# Nanobody mutations against a methylated-DNA–protein-cysteine S-methyltransferase

A lone tryptophan, the only one in the target's sequence, sat on a helix at the site this nanobody was modelled against, with an extended loop running alongside. The target was a methylated-DNA–[protein]-cysteine S-methyltransferase, a DNA repair protein, from the Terrabacteria group.

Target sequence: MPPTDERIRYATTRTTLGQLLVACSDAGICAVSLGNNDAELLAGLKSRFPRAQIEPANSAMEFPVEAIATIVEEPASARPDTLSLDMRGTPFQLSVWSALTEIEPGTTITYGELARRVGRPTAVRAVARACGANPVGVLVPCHRVIGADGSLTGYASGVERKAALLEREGVR

Starting nanobody (VHH, 116 residues): QVQLVESGGGLVQPRGSLRLSCAASGFTYPPRLMSWYRQAPGKEREMVSTILRDPSRTNYSDSVKGRFTISRDNAKNTVYLHMNSLKPEDTAVYYCNAFAFVRPPWGQGTQVTVSS

Predicted starting complex, target first:
């Protein structure tokens, strides 16, 4: 198939957990990342969408970066429900990510429970890998999934950031 | 306004078949993922099957794999669930949904009842 000339726009902002990058296609939010600096985050974005034209957003006020930063900084104030998503992945990955959005702030579930919810109760390792591959971190809340022993593993932006997000949501 | 309308449910004998339909409207862009879920009395809603815009790319829960087939007509923005070898434990309200918002709206669903 020939490559598309799809346009993906991005914006970054500083949060107390690091730099936040948010990327959107015309259909919605397709990437959210926390990291150390803009160059790293942009390189990761380019790696995810190698065929897309990637450019900075023209208007920061129309872009959802501040809404997602609110989830990081003040999750009780965040109202993300109507934000549009354009997540890309396998059918299994997308089923896992869809199930993640049902996990309320301030709660956690285990990888085993998530596997059960997606109809694949024995696929715990595959579910955990899908969580780690989540391209829309923070907004699609893979940080709310933990090991059966309470351990924090498998977070793309690092275990320290996962712990901080959970603390801000009232999970200890 | 995004709307999802399920249809095609009914009462069926064990080992029987049904075809469910879901008409989706109001999306600016066709959703990448369309899904069927079901909710049995007294149980949580569970995923049944998913399909991408490329209709060869599908996923099924373990409980329906081999018996149910999801399909999609992108021109009509409609998704189908072909249910074969139905069992009493398939009795549920069936819903479709699209993963296009953090909290996508749900339709009314369609009742499937498999007699025991």
């Amino acid at each position: 198939m020939p490559p598309t000339d799809e346009r993906i726009r991005y914006a970054t902002t500083r949060t107390t957990l690091g730099q936040l990058l948010v990327a959107c296609s015309d259909a919605g939010i397709c990437a959210v990342s926390l990291g150390n600096n803009d160059a790293e985050l942009l390189a990761g974005l380019k790696s995810r969408f190698p065929r897309a034209q990637i450019e900075p957003a023209n208007s920061a006020m129309e872009f959802p970066v501040e809404a997602i930063a609110t989830i990081v900084e003040e999750p009780a104030s965040a109202r993300p429900d109507t934000l549009s998503l354009d997540m890309r992945g396998t059918p299994f990955q997308l089923s896992v990510w869809s199930a993640l959005t049902e996990i309320e702030p301030g709660t956690t579930i285990t990888y085993g429970e998530l596997a059960r919810r997606v109809g694949r109760p024995t696929a715990v390792r595959a579910v955990a890998r899908a969580c780690g591959a989540n391209p829309v971190g923070v907004l699609v809340p893979c940080h709310r999934v933990i090991g059966a022993d309470g351990s924090l593993t498998g977070y793309a932006s690092g275990v320290e950031r996962k712990a901080a997000l959970l603390e801000r949501e009232g999970v200890r | 306004q995004v709307q999802l309308v399920e249809s095609g449910g009914g009462l069926v004998q064990p080992r029987g078949s049904l075809r469910l339909s879901c008409a989706a409207s109001g999306f600016t862009y066709p959703p990448r993922l369309m899904s069927w879920y079901r909710q049995a009395p007294g149980k949580e809603r569970e995923m049944v099957s998913t399909i991408l815009r490329d209709p060869s790319r599908t996923n099924y829960s373990d409980s329906v794999k081999g018996r149910f087939t999801i399909s999609r007509d992108n021109a009509k923005n409609t998704v189908y669930l072909h249910m074969n070898s139905l069992k009493p434990e398939d009795t549920a309200v069936y819903y479709c949904n699209a993963f296009a918002f953090v909290r996508p709206p749900w339709g009314q669903g369609t009742q499937v009842t498999v007699s025991s």

All structures and outcomes here came from computational prediction, and none from an experiment. Residues were numbered sequentially along each chain, without an antibody numbering scheme.

In the starting model, the binder's CDR3 lay between the target loop at Pro80–Met87 and the helix bearing Trp97. CDR2 met target Pro91, CDR1 reached target Asp26 and Asp86, and the framework touched the helix and target Val118–Arg120. Each step mutated the incumbent, meaning the best design so far, and was compared with it.

## Step 1: Arg32→Lys/Phe99→Tyr

Under Arg32→Lys/Phe99→Tyr, the predicted interface became far weaker, and the pair was dropped. Binder Arg32 in CDR1 had formed a salt bridge with target Asp86. Phe99 in CDR3 had nestled among target Leu85, Met87, Leu94, Trp97, Ser98 and Thr101. The variant could not be placed reliably, so its contacts were unknown. Burying a hydroxyl in that largely nonpolar pocket may have been costly, but neither mutation was tested alone.

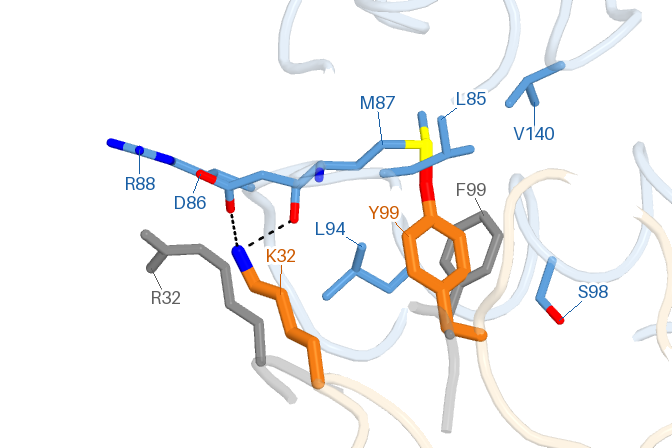
Arg32→Lys/Phe99→Tyr near target Leu85, Asp86, Met87 and Leu94, with old side chains in gray, new ones in orange and target residues in blue. In every panel, a dashed line is a polar contact in that particular model; only those that persist from model to model count as bonds in the text.

## Step 2: Thr50→Gln

Thr50→Gln appeared to impair predicted binding severely and was discarded. Binder Thr50, in CDR2, had only grazed target Pro91 and Ser95. No trustworthy complex emerged with glutamine, possibly because the longer side chain had too little room against the helix.

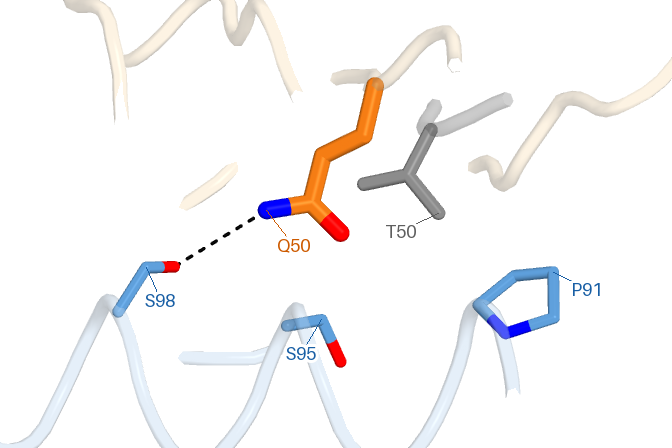
Thr50→Gln beside target Pro91, Ser95 and Ser98.

## Step 3: Phe101→Tyr

With Phe101→Tyr present, the binder's modelled hold stayed about the same, and the incumbent remained. This CDR3 ring had rested on target Ser84, and tyrosine kept that contact while also reaching target Thr82. These polar neighbours seemed to accommodate a hydroxyl without rewarding it.

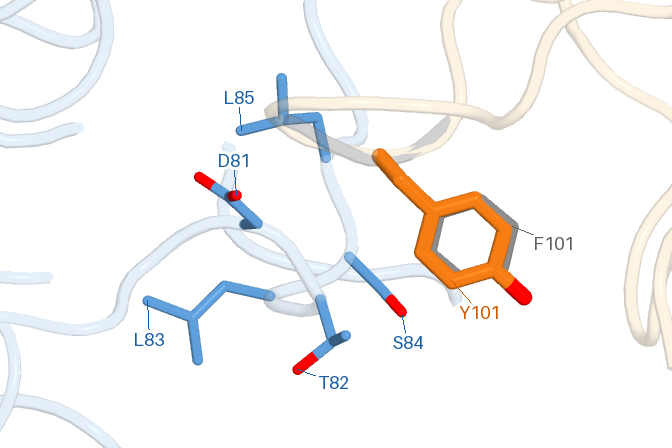
Phe101→Tyr along the target loop from Asp81 to Leu85.

## Step 4: Phe99→Pro

Under Phe99→Pro, the computed interface became weaker, so phenylalanine stayed. Proline touched only target Ser98, giving up Leu85, Met87, Leu94, Trp97 and Thr101. Binder Arg103 also came near the like-charged target Arg144. The likeliest cost was the loss of a large hydrophobic ring from a pocket that proline could not fill.

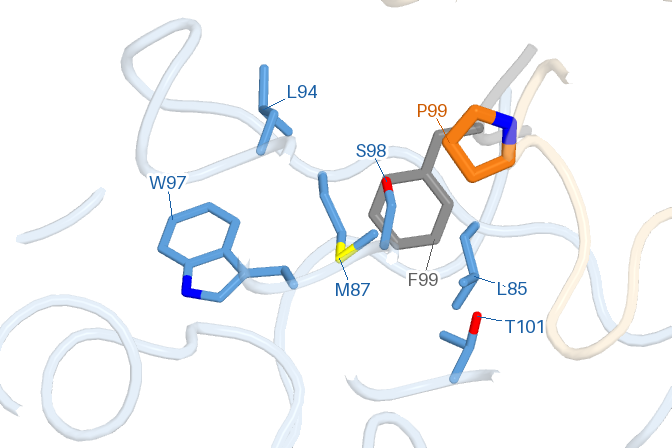
Phe99→Pro among target Leu85, Met87, Leu94, Trp97, Ser98 and Thr101.

## Step 5: Arg103→Phe

Arg103→Phe appeared to impair modelled binding and was not kept. Binder Arg103 in CDR3 had made a salt bridge with target Glu104 and a backbone hydrogen bond with target Asp81. Phenylalanine lost these and leaned on target Pro80, while binder Val102 lost its packing against Pro80 and Asp81. This acidic edge of the site probably suited a positive side chain better than a neutral ring.

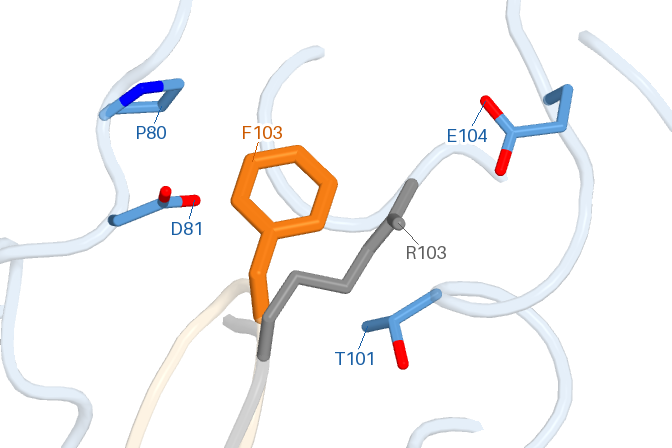
Arg103→Phe with target Pro80, Asp81, Thr101 and Glu104.

## Step 6: Leu33→Phe/Thr50→Ser

With Leu33→Phe/Thr50→Ser present, the predicted hold loosened greatly, and the pair was rejected. Binder Leu33 in CDR1 had touched target Leu94, and phenylalanine extended that contact to Ser95 and Ser98. Binder Ser50 gained a hydrogen bond to target Ser95.

In CDR3, however, Ala100 and Val102 lost their backbone hydrogen bonds to target Leu85 and Leu83. Binder Glu44 also approached the like-charged target Glu113. The bulkier ring may have levered CDR3 away from the loop, although this step did not separate the mutations.

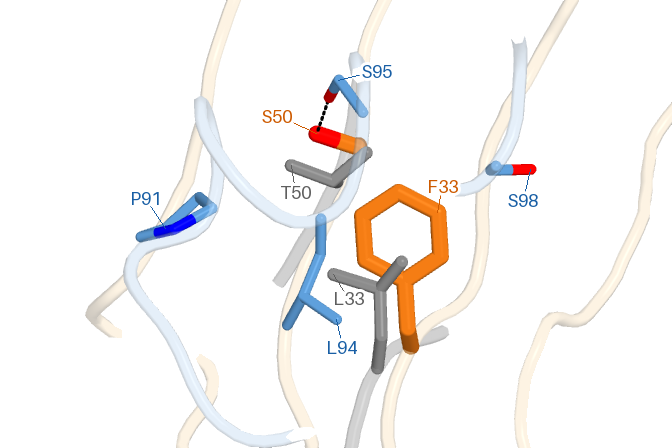
Leu33→Phe/Thr50→Ser facing target Pro91, Leu94, Ser95 and Ser98.

## Step 7: Leu52→Trp/Asn59→Leu

Under Leu52→Trp/Asn59→Leu, the modelled interface became much weaker, and the incumbent stood. In CDR2, Leu52 had lain against target Pro91 and Leu94, while Asn59 had touched Pro91 and hydrogen-bonded to target Arg120. The variant's position was too uncertain to interpret. Crowding by tryptophan was a plausible cause, but a contribution from the leucine could not be excluded.

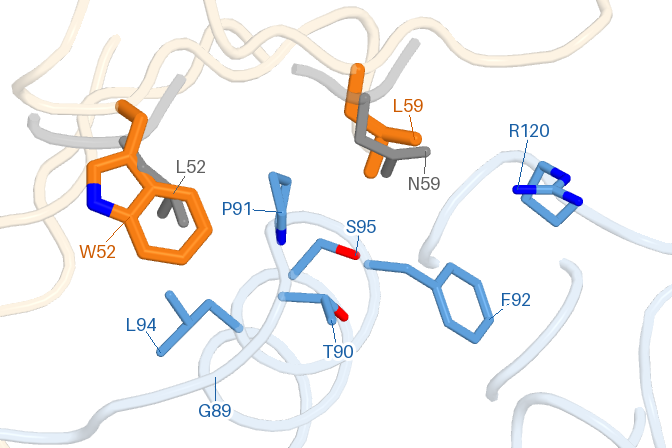
Leu52→Trp/Asn59→Leu around target Pro91, Phe92, Leu94 and Arg120.

## Step 8: Leu52→Tyr

Leu52→Tyr appeared to impair computed binding sharply and was set aside. Where the binder's leucine had fitted against target Pro91 and Leu94, tyrosine yielded no dependable arrangement. Together with the previous step, this suggested that the start of the helix left little space for a large aromatic residue here.

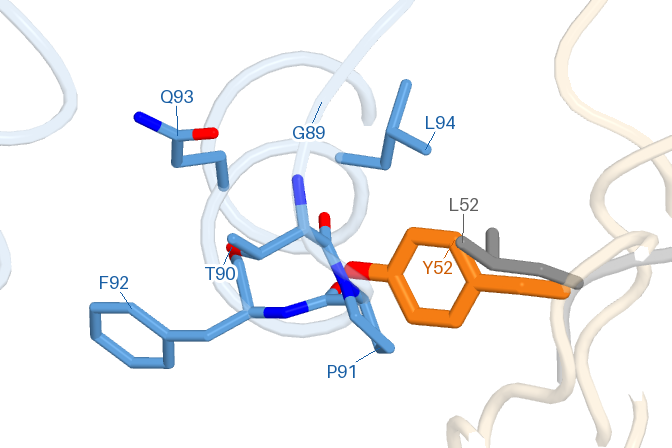
Leu52→Tyr, with the variant laid onto the earlier design's pose, beside target Gly89 through Leu94.

## Step 9: Phe99→His/Val102→Ile

With Phe99→His/Val102→Ile present, the expected hold loosened drastically, and neither mutation was retained. Binder Phe99 had filled the pocket by target Trp97, and binder Val102 had been tucked against target Pro80, Asp81, Leu85 and Leu139. The prediction did not settle on a credible complex. Histidine may have been too polar or isoleucine too large, and the step could not distinguish these explanations.

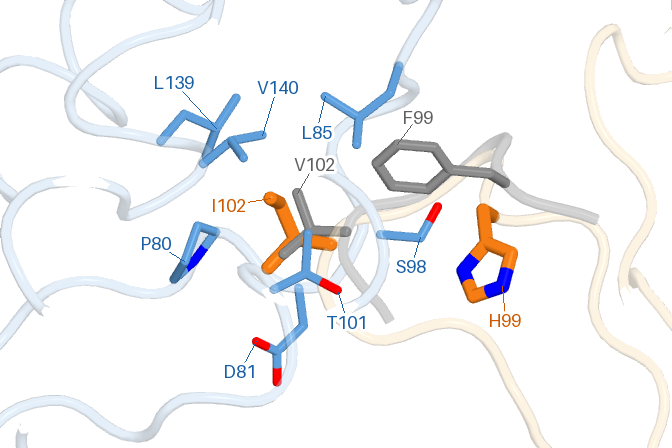
Phe99→His/Val102→Ile with target Pro80, Asp81, Leu85, Ser98 and Leu139.

## Step 10: Arg103→Lys

Under Arg103→Lys, the predicted interface became stronger, and the variant became the incumbent. Lysine preserved the salt bridge to target Glu104, along with the packing and backbone hydrogen bond at target Asp81. A positive charge again suited this edge, but the unchanged contacts did not explain lysine's advantage.

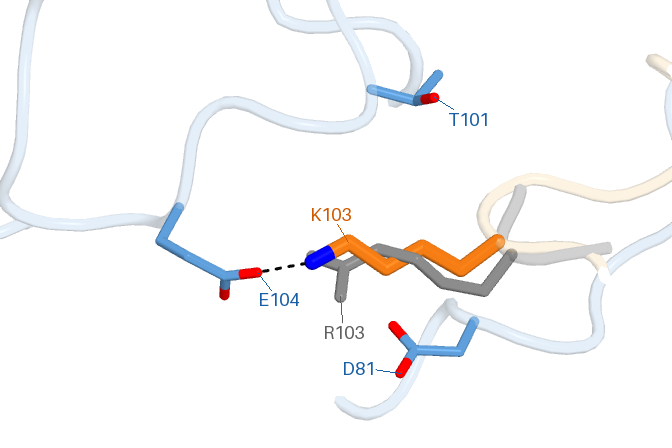
Arg103→Lys near target Asp81, Thr101 and Glu104.

## Step 11: Tyr29→Glu/Arg32→Trp

Tyr29→Glu/Arg32→Trp appeared to impair predicted binding heavily and was dropped. In CDR1, Tyr29 had rested on target Asp26 and Ala27, whereas glutamate found no lasting partner. Binder Trp32 lay across target Leu85, Asp86 and Met87 but could not replace arginine's salt bridge.

Hydrogen bonds from binder Tyr37 to target Ser98 and from binder Ala100 to target Leu85 also vanished, and new contacts with target Glu102 did not compensate. Making CDR1 more negative near the target's aspartates may have hurt, as may tryptophan's bulk.

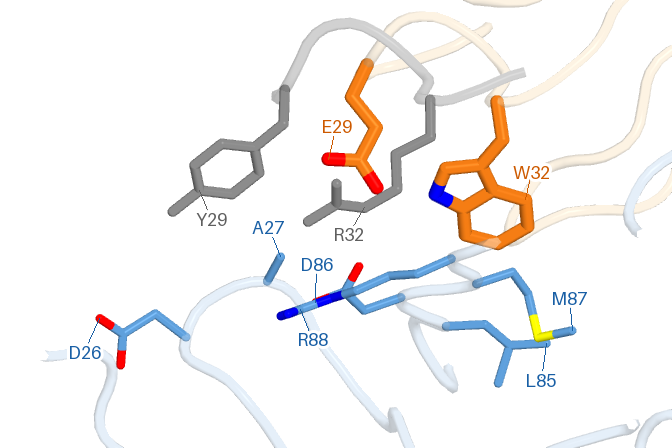
Tyr29→Glu/Arg32→Trp with target Asp26, Ala27 and Leu85 through Arg88.

## Step 12: Arg57→Glu

With Arg57→Glu present, the modelled hold tightened, and the mutation joined Lys103 in the incumbent. This CDR2 residue touched target Pro91 both before and after, so direct contacts offered no explanation. The charge reversal may have improved longer-range electrostatics with a surface that included target Arg88 and Arg120, although no new salt bridge appeared.

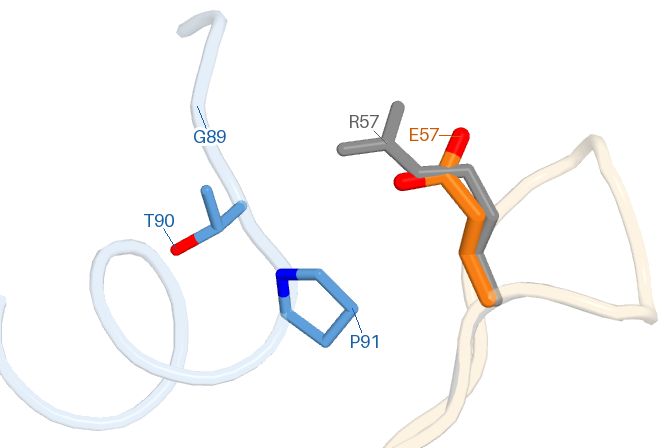
Arg57→Glu next to target Gly89, Thr90 and Pro91.

## Step 13: Leu52→Val

Under Leu52→Val, the computed interface became weaker, and leucine was retained. In this incumbent, Leu52 touched only target Pro91. Valine reached target Leu94 as well, and binder Val102 gained packing on target Leu83, so the contacts did not account for the decline. Since the larger tyrosine had also fared poorly, the position probably favored leucine's particular size and shape.

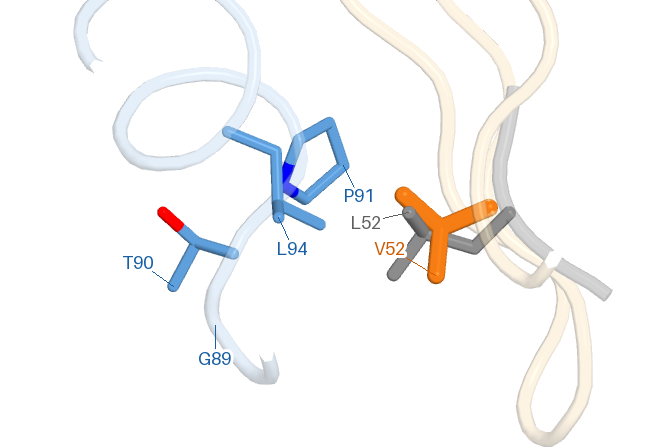
Leu52→Val beside target Gly89, Thr90, Pro91 and Leu94.

## Step 14: Ala100→Gln/Pro104→Lys

Ala100→Gln/Pro104→Lys appeared to have little effect on predicted binding and was not carried forward. In CDR3, Gln100 kept alanine's backbone hydrogen bond to target Leu85. Binder Pro104 had lacked a consistent partner, whereas lysine hydrogen-bonded to target Ser98 and Thr101 and formed a salt bridge with target Glu102.

Meanwhile, binder Lys103 lost its bridge to target Glu104, and binder Val102 lost its hydrogen bond to target Thr101. The new polar contacts may simply have offset the lost ones.

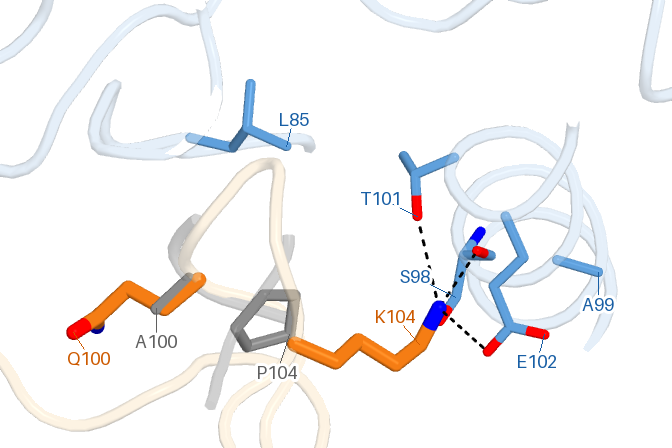
Ala100→Gln/Pro104→Lys with target Leu85, Ser98, Thr101 and Glu102.

## Step 15: Thr50→Ser/Asn59→Met

With Thr50→Ser/Asn59→Met present, the predicted hold tightened, and both CDR2 mutations entered the incumbent. Serine turned threonine's glancing contact into a hydrogen bond with target Ser95. Binder Asn59 had by now been lying against target Pro91 and Phe92, and methionine extended that packing to target Arg120. Its flexible, nonpolar chain plausibly suited the rings and the arginine's aliphatic stem.

Neither mutation could be credited alone. Serine's presence here did point to Leu33→Phe as the likelier problem in step 6.

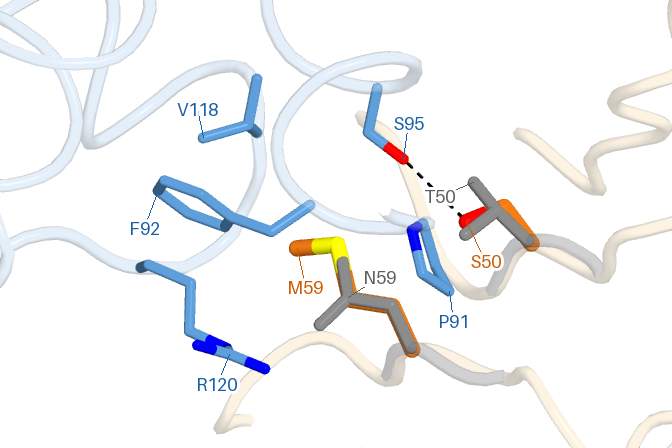
Thr50→Ser/Asn59→Met among target Pro91, Phe92, Ser95, Val118 and Arg120.

## Step 16: Tyr29→Ser/Val102→Ser

Under Tyr29→Ser/Val102→Ser, the modelled interface became neither clearly stronger nor weaker, and the incumbent stayed. Binder Ser29 gave up the contacts with target Asp26 and Ala27. Binder Ser102 lost much of valine's packing, and both it and Lys103 lost their backbone bonds to target Asp81. The serine still touched target Leu139, however, and kept the backbone pairing with target Leu83. An added side-chain hydrogen bond to that same backbone may have compensated.

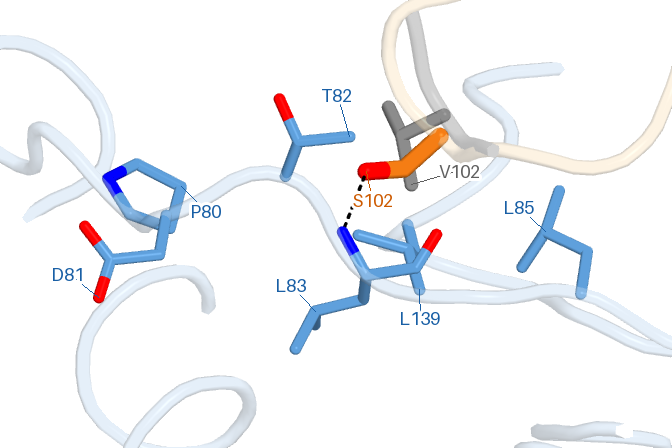
Val102→Ser with target Pro80, Asp81, Leu83, Leu85 and Leu139.

## Final design: Thr50→Ser/Arg57→Glu/Asn59→Met/Arg103→Lys

The best design was the incumbent from step 15. Its interface was modelled with confidence and was predicted to be far better than the starting one.

Final sequence: QVQLVESGGGLVQPRGSLRLSCAASGFTYPPRLMSWYRQAPGKEREMVSSILRDPSETMYSDSVKGRFTISRDNAKNTVYLHMNSLKPEDTAVYYCNAFAFVKPPWGQGTQVTVSS

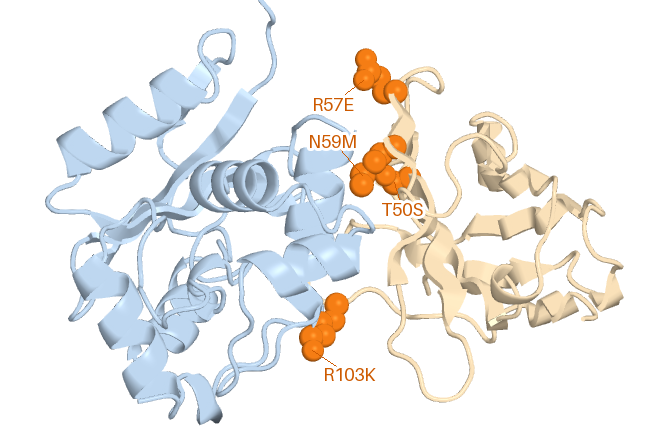
The whole final complex, with the target in pale blue, the binder in pale orange and side chains that differ from the start as orange spheres.

## What the predictions favored

In the binder's CDR3, the predictions favored Phe99 in the hydrophobic pocket by target Trp97, backbone pairing from residues 100 and 102 to target Leu85 and Leu83, and a positive residue at 103, preferably lysine, facing target Glu104. In CDR2, they favored Leu52 and Glu57 against target Pro91, together with the combination of a small hydrogen-bonding Ser50 and a flexible, nonpolar Met59. Binder Arg32 and Asp62 supplied salt bridges to target Asp86 and Arg120, and binder Tyr37 hydrogen-bonded to target Ser98, though none of these was tested alone.

Binder positions 29, 100, 101, 102 and 104 tolerated certain polar replacements without predicted gain. The changes to avoid were glutamine at 50, tyrosine or valine at 52, proline at 99 and phenylalanine at 103. Paired mutations also argued, less directly, against polar rings at 99 and bulky aromatics at 32, 33 and 52.